Client: A tryptophan in a loop marks the site on my target, a DUF7739 domain-containing protein from Streptomyces.

The target sequence is MGINISHGSNPWGQERLSYTSHANLGKQIAHVLTSSDWRKIQHLFTGRLPDDLLISPAQAGQIADVFAKAAQHPKMPRDWADTVRRWSAAGYRASQNGEPWSWS

My starting nanobody is QVQLQESGGGLVQAGGSLRLSCTTSGFTSYIKRLSWFRQAPGEEREFVGAIYVRQGVIYYADSVKGRFTISRDNAKNTFYLQMNSLKTEDTAVYYCAAVYIVRDEDGGKDHFHYWGQGTQVTVSS

Consultant: Every structure and binding effect here is computed, not measured. Numbering runs sequentially along each chain, without an antibody scheme.

Client: What does Q55N with Y59K do?

Consultant: It comes out far behind the start in the prediction. In the binder's CDR2, Gln55 hydrogen-bonds to target Asp52, and Tyr59 rests against target Glu99 and Pro100. The mutant has no reliable pose, so neither substitution can be singled out.

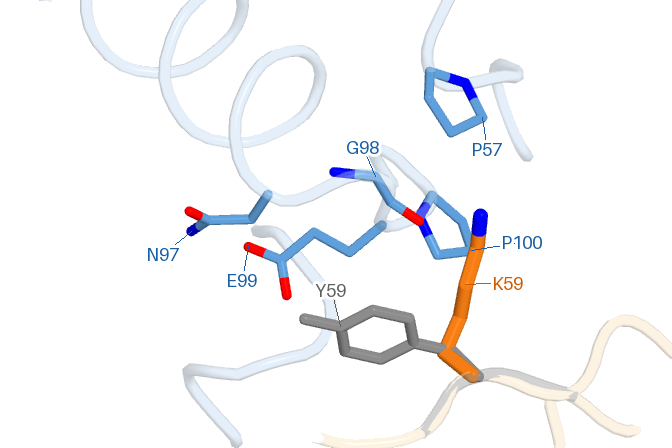
Y59K is overlaid on the earlier pose near target Glu99 and Pro100, with the old side chain gray, the new orange and the target blue. In every panel, a dashed line is a polar contact in that particular model; only those that persist from model to model count as bonds in the text.

Client: And R33D, Y52F and R103Q?

Consultant: They are expected to hurt. Binder Arg33 bonds to the target's Gly8 backbone, Tyr52 lies against target Leu54 and Pro100, and Arg103 pairs with target Asp51. The new contacts are uncertain, though losing positive charge may suit this acidic site poorly.

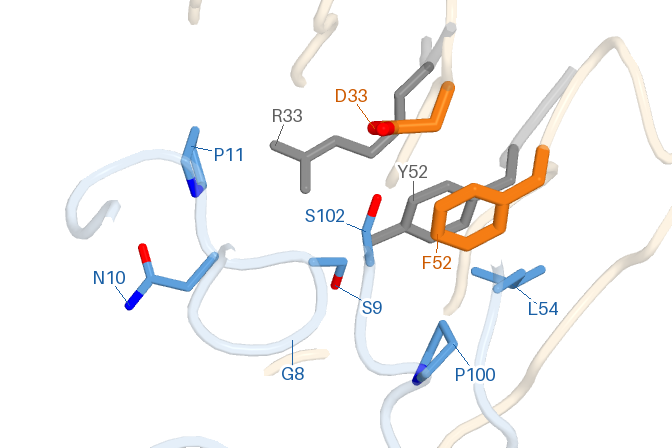
Y52F and R33D appear with target Gly8, Pro11, Leu54 and Pro100.

Client: What about K32S with Y52T?

Consultant: That mutant falls far behind in the prediction. Lys32, in CDR1, hydrogen-bonds to target Ser102 and Ser104. Both replacements are shorter and may not reach their partners, but no dependable pose confirms this.

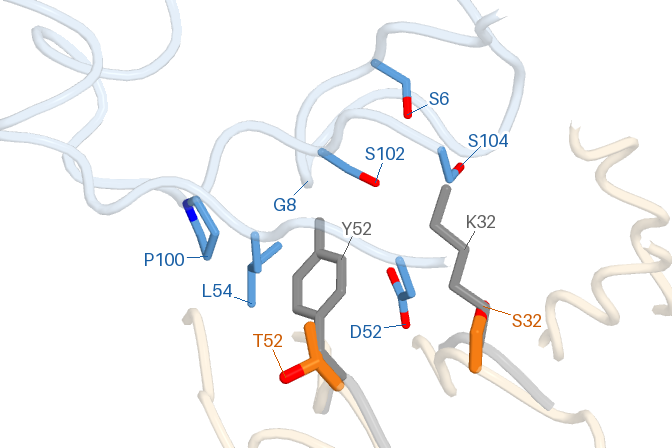
Y52T and K32S are overlaid on the earlier pose beside target Leu54, Pro100, Ser102 and Ser104.

Client: R54K and H113F?

Consultant: The prediction is about level, so the start remains the working design. Binder Lys54 preserves arginine's salt bridge to target Asp52. In CDR3, Phe113 loses histidine's backbone hydrogen bond to target Pro11 but still covers that proline and Trp12.

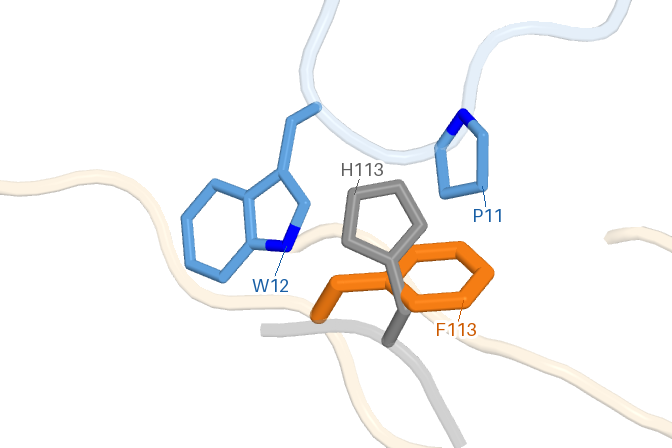
H113F is shown with target Pro11 and Trp12.

Client: Suppose H113F comes with R33Q and Y59N.

Consultant: This comes out ahead in the prediction and becomes the working design. Binder Gln33 gives up arginine's bond to target Gly8, Asn59 keeps tyrosine's contacts with target Glu99 and Pro100, and Phe113 behaves as before. Binder Lys32 gains a bond to target Ser6, but the contacts do not clearly explain the improvement.

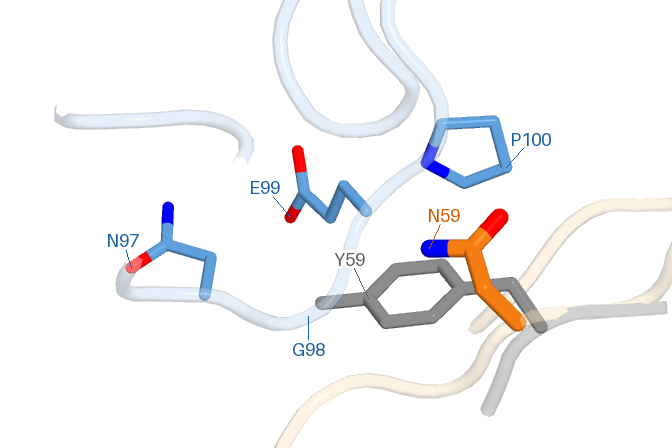
Y59N is shown with target Gly98, Glu99 and Pro100.

Client: How do Y52I, K109T and F112D fare?

Consultant: They are expected to hurt badly. In the working design, Tyr52 bonds to the target backbone at Gly8, and Lys109 does so at Asp51 and Ser104, while Phe112 only grazes target Trp12. The mutant cannot be placed confidently; isoleucine lacks a hydroxyl, and threonine lacks lysine's reach.

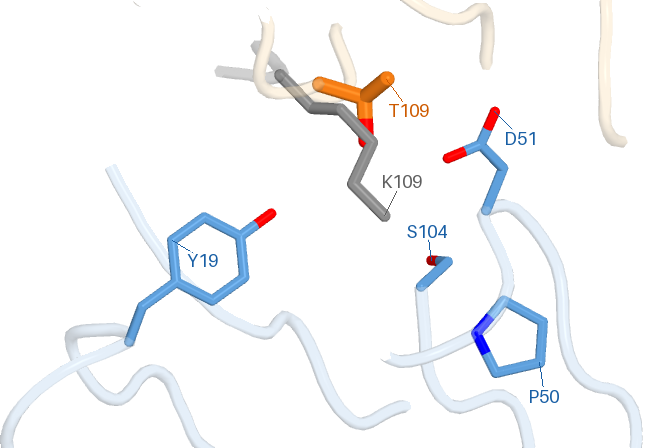
K109T is overlaid on the earlier pose near target Tyr19, Asp51 and Ser104.

Client: Q33T with K109R?

Consultant: No real change is expected, and neither is kept. Binder position 33 goes from faint contact to nothing steady. Arg109 trades lysine's bonds for a salt bridge to target Asp51, packing on Ser104 and a main-chain bond to Tyr19, suggesting another long cation can serve.

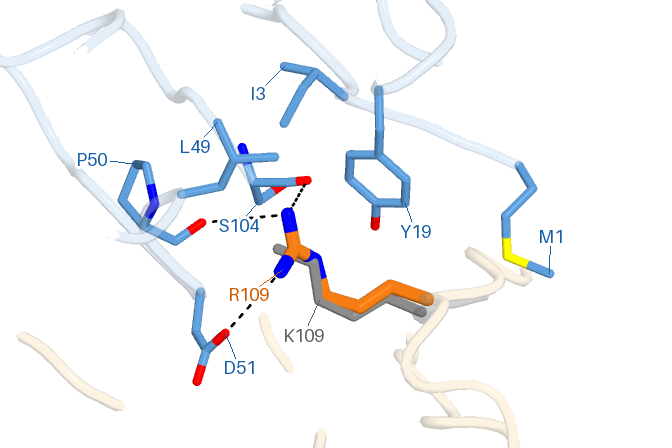
K109R appears among target Tyr19, Asp51 and Ser104.

Client: What happens with K32F and Q55F?

Consultant: The pair comes out far ahead in the prediction, and both join the working design. Phe32 replaces lysine's bonds to target serines with packing against Asp52, Ser102 and Ser104. Phe55 drops glutamine's bonds to target Asp52 and lies along Asp52, Leu53 and Leu54. Covering these strands with rings may be worth more than hydrogen bonds that compete with water, though the credit cannot be divided.

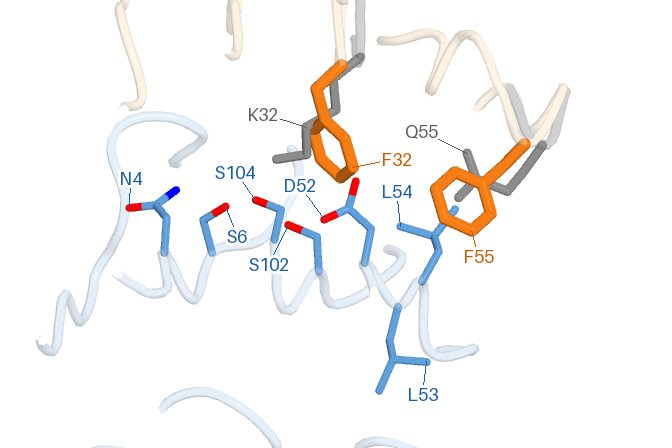
K32F and Q55F are shown with target Asp52, Leu53, Leu54, Ser102 and Ser104.

Client: And Y52N plus F55Y?

Consultant: The prediction puts it far behind, with no trustworthy pose. Both existing rings touch target Leu54. Asparagine removes one and tyrosine adds a polar hydroxyl to the other, so either could disturb that hydrophobic patch.

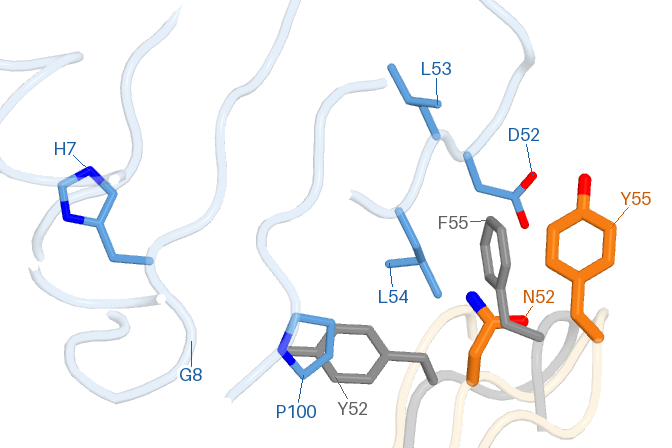
Y52N and F55Y appear with target Gly8, Asp52, Leu54 and Pro100.

Client: F55L, V57L and K109P?

Consultant: These are expected to hurt greatly. Binder Phe55 and Val57 share target Leu54, while Lys109 now pairs with target Asp52 and uses its backbone to bond with Gly2 and Tyr19. The mutant's placement is unresolved, but proline has neither the charge nor a backbone NH.

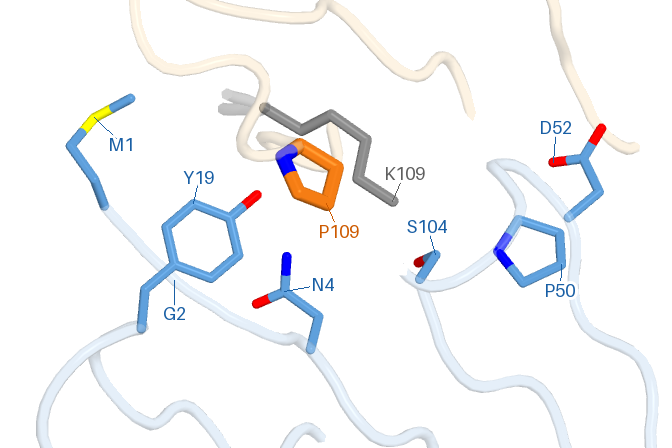
K109P is drawn with target Gly2, Tyr19, Asp52 and Ser104.

Client: What about N59Y with G108N?

Consultant: It comes out behind in the prediction. Binder Tyr59 bonds to target Glu99 in place of asparagine's bond to the Gly98 backbone. Binder Asn108 packs against target Met1 and Tyr19, which glycine only brushes. These added contacts leave the setback unexplained.

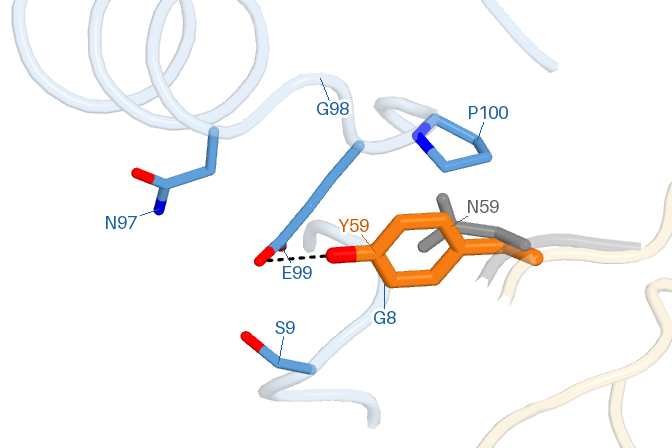
N59Y is shown near target Gly8, Gly98, Glu99 and Pro100.

Client: F55L, R103L and G107E?

Consultant: That mutant lands far behind in the prediction, without a settled pose. Binder Arg103 and Gly107 hardly reach the target, so losing the Phe55 ring is a plausible cause. A more negative, less flexible CDR3 is another.

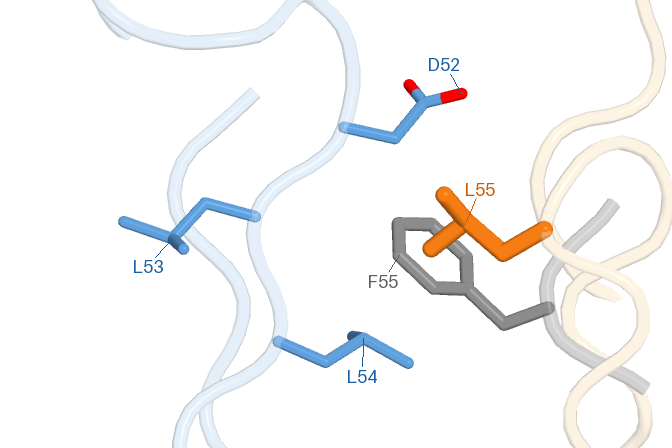
F55L is drawn beside target Asp52, Leu53 and Leu54.

Client: How about F32M, D104L and G108S?

Consultant: They are expected to hurt a great deal. Binder Met32 only skims target Asp52 and Ser104, where the ring packs, and binder positions 104 and 108 make little contact before or after. CDR3 also loses hydrogen bonds to target Met1, Gly2 and Tyr19, so the damage may be spread out.

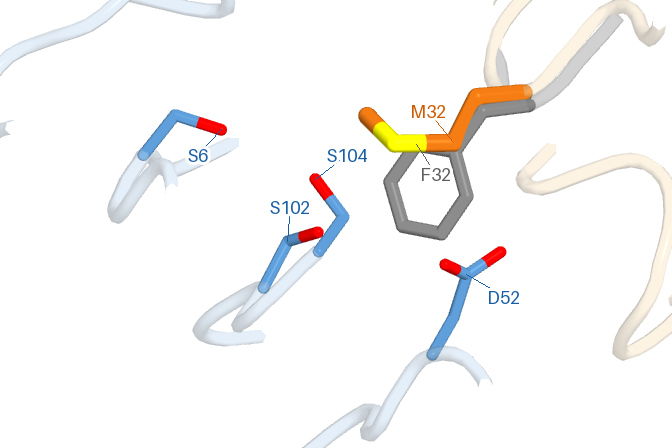
F32M appears with target Asp52, Ser102 and Ser104.

Client: Y52F with D104S?

Consultant: In the prediction, it comes out behind. Binder Phe52 still meets target Leu54 and Pro100 but loses the Gly8 bond, and binder Asn59 loses its bond to target Gly98. Binder position 104 stays marginal, making the missing hydroxyl the likelier, though unproven, cause.

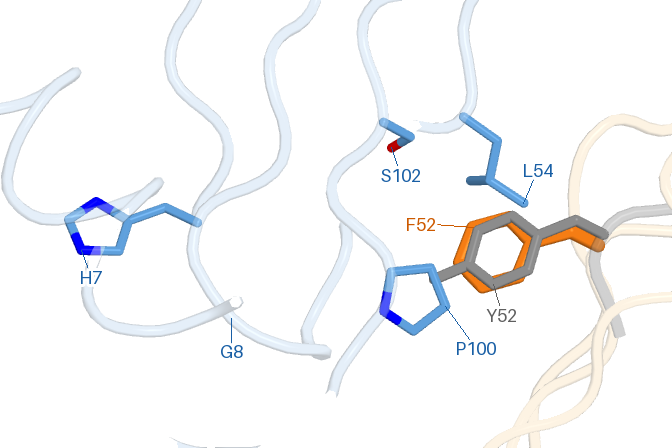
Y52F is shown with target Gly8, Leu54 and Pro100.

Client: G107Y, K109L and F113E?

Consultant: Together they are expected to hurt severely. No convincing pose emerges, but leucine cannot keep the salt bridge to target Asp52, and glutamate removes the ring lying against target Trp12 and Arg16. Tyrosine also adds bulk where glycine just reaches target Tyr19.

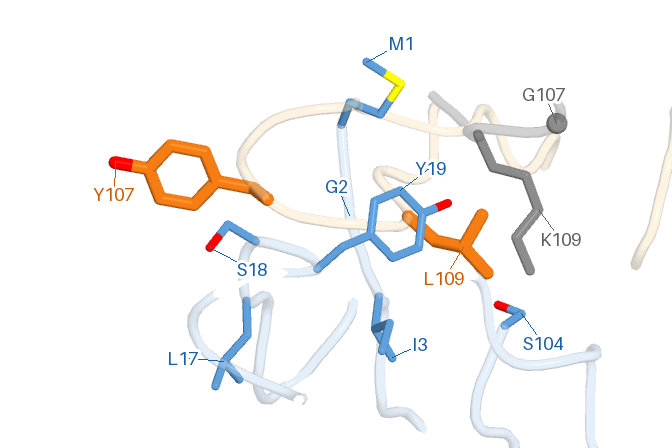
K109L and G107Y are overlaid on the earlier pose near target Gly2, Tyr19 and Ser104.

Client: And F55I with N59M?

Consultant: It comes out far behind in the prediction. Binder Ile55 keeps target Asp52 and Leu54 but misses Leu53. Met59 retains packing against target Glu99 and Pro100 without the Gly98 bond, and binder Lys109 loses its salt bridge. Hydrophobicity alone seems insufficient.

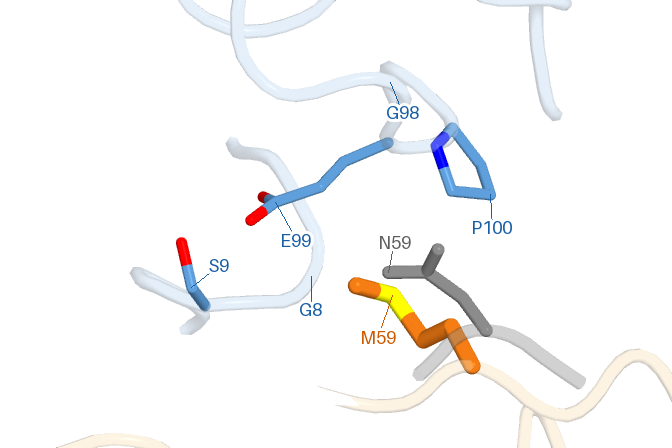
N59M is drawn with target Gly8, Gly98, Glu99 and Pro100.

Client: Which design is best overall?

Consultant: The one carrying K32F, R33Q, Q55F, Y59N and H113F, far ahead of the start in the prediction and with a confidently modelled interface: QVQLQESGGGLVQAGGSLRLSCTTSGFTSYIFQLSWFRQAPGEEREFVGAIYVRFGVINYADSVKGRFTISRDNAKNTFYLQMNSLKTEDTAVYYCAAVYIVRDEDGGKDHFFYWGQGTQVTVSS

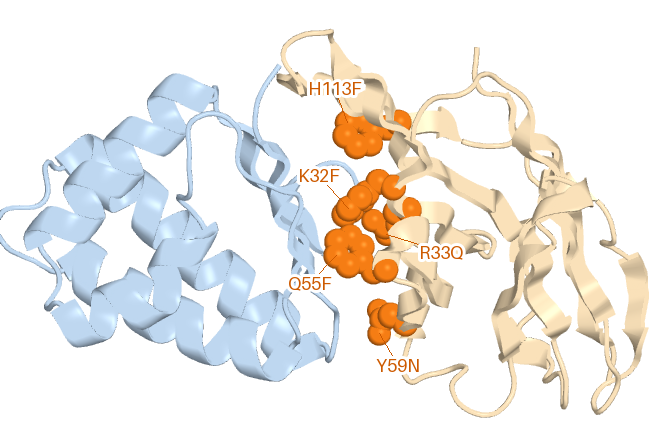
The final complex shows the target in pale blue and the binder in pale orange, with side chains changed from the start as orange spheres.

Client: So what does this target want from a binder?

Consultant: The predictions favor phenylalanine at binder positions 32 and 55, covering target Asp52 and the nearby strands. They favor Tyr52 and Asn59, which combine packing with bonds to the target backbone at Gly8 and Gly98. Binder position 109 suits a long cation near the target's aspartates, and 113 a ring against target Trp12. Avoid stripping those rings, removing the Tyr52 hydroxyl or making 109 neutral, bearing in mind that each preference is inferred from substitutions made in combination.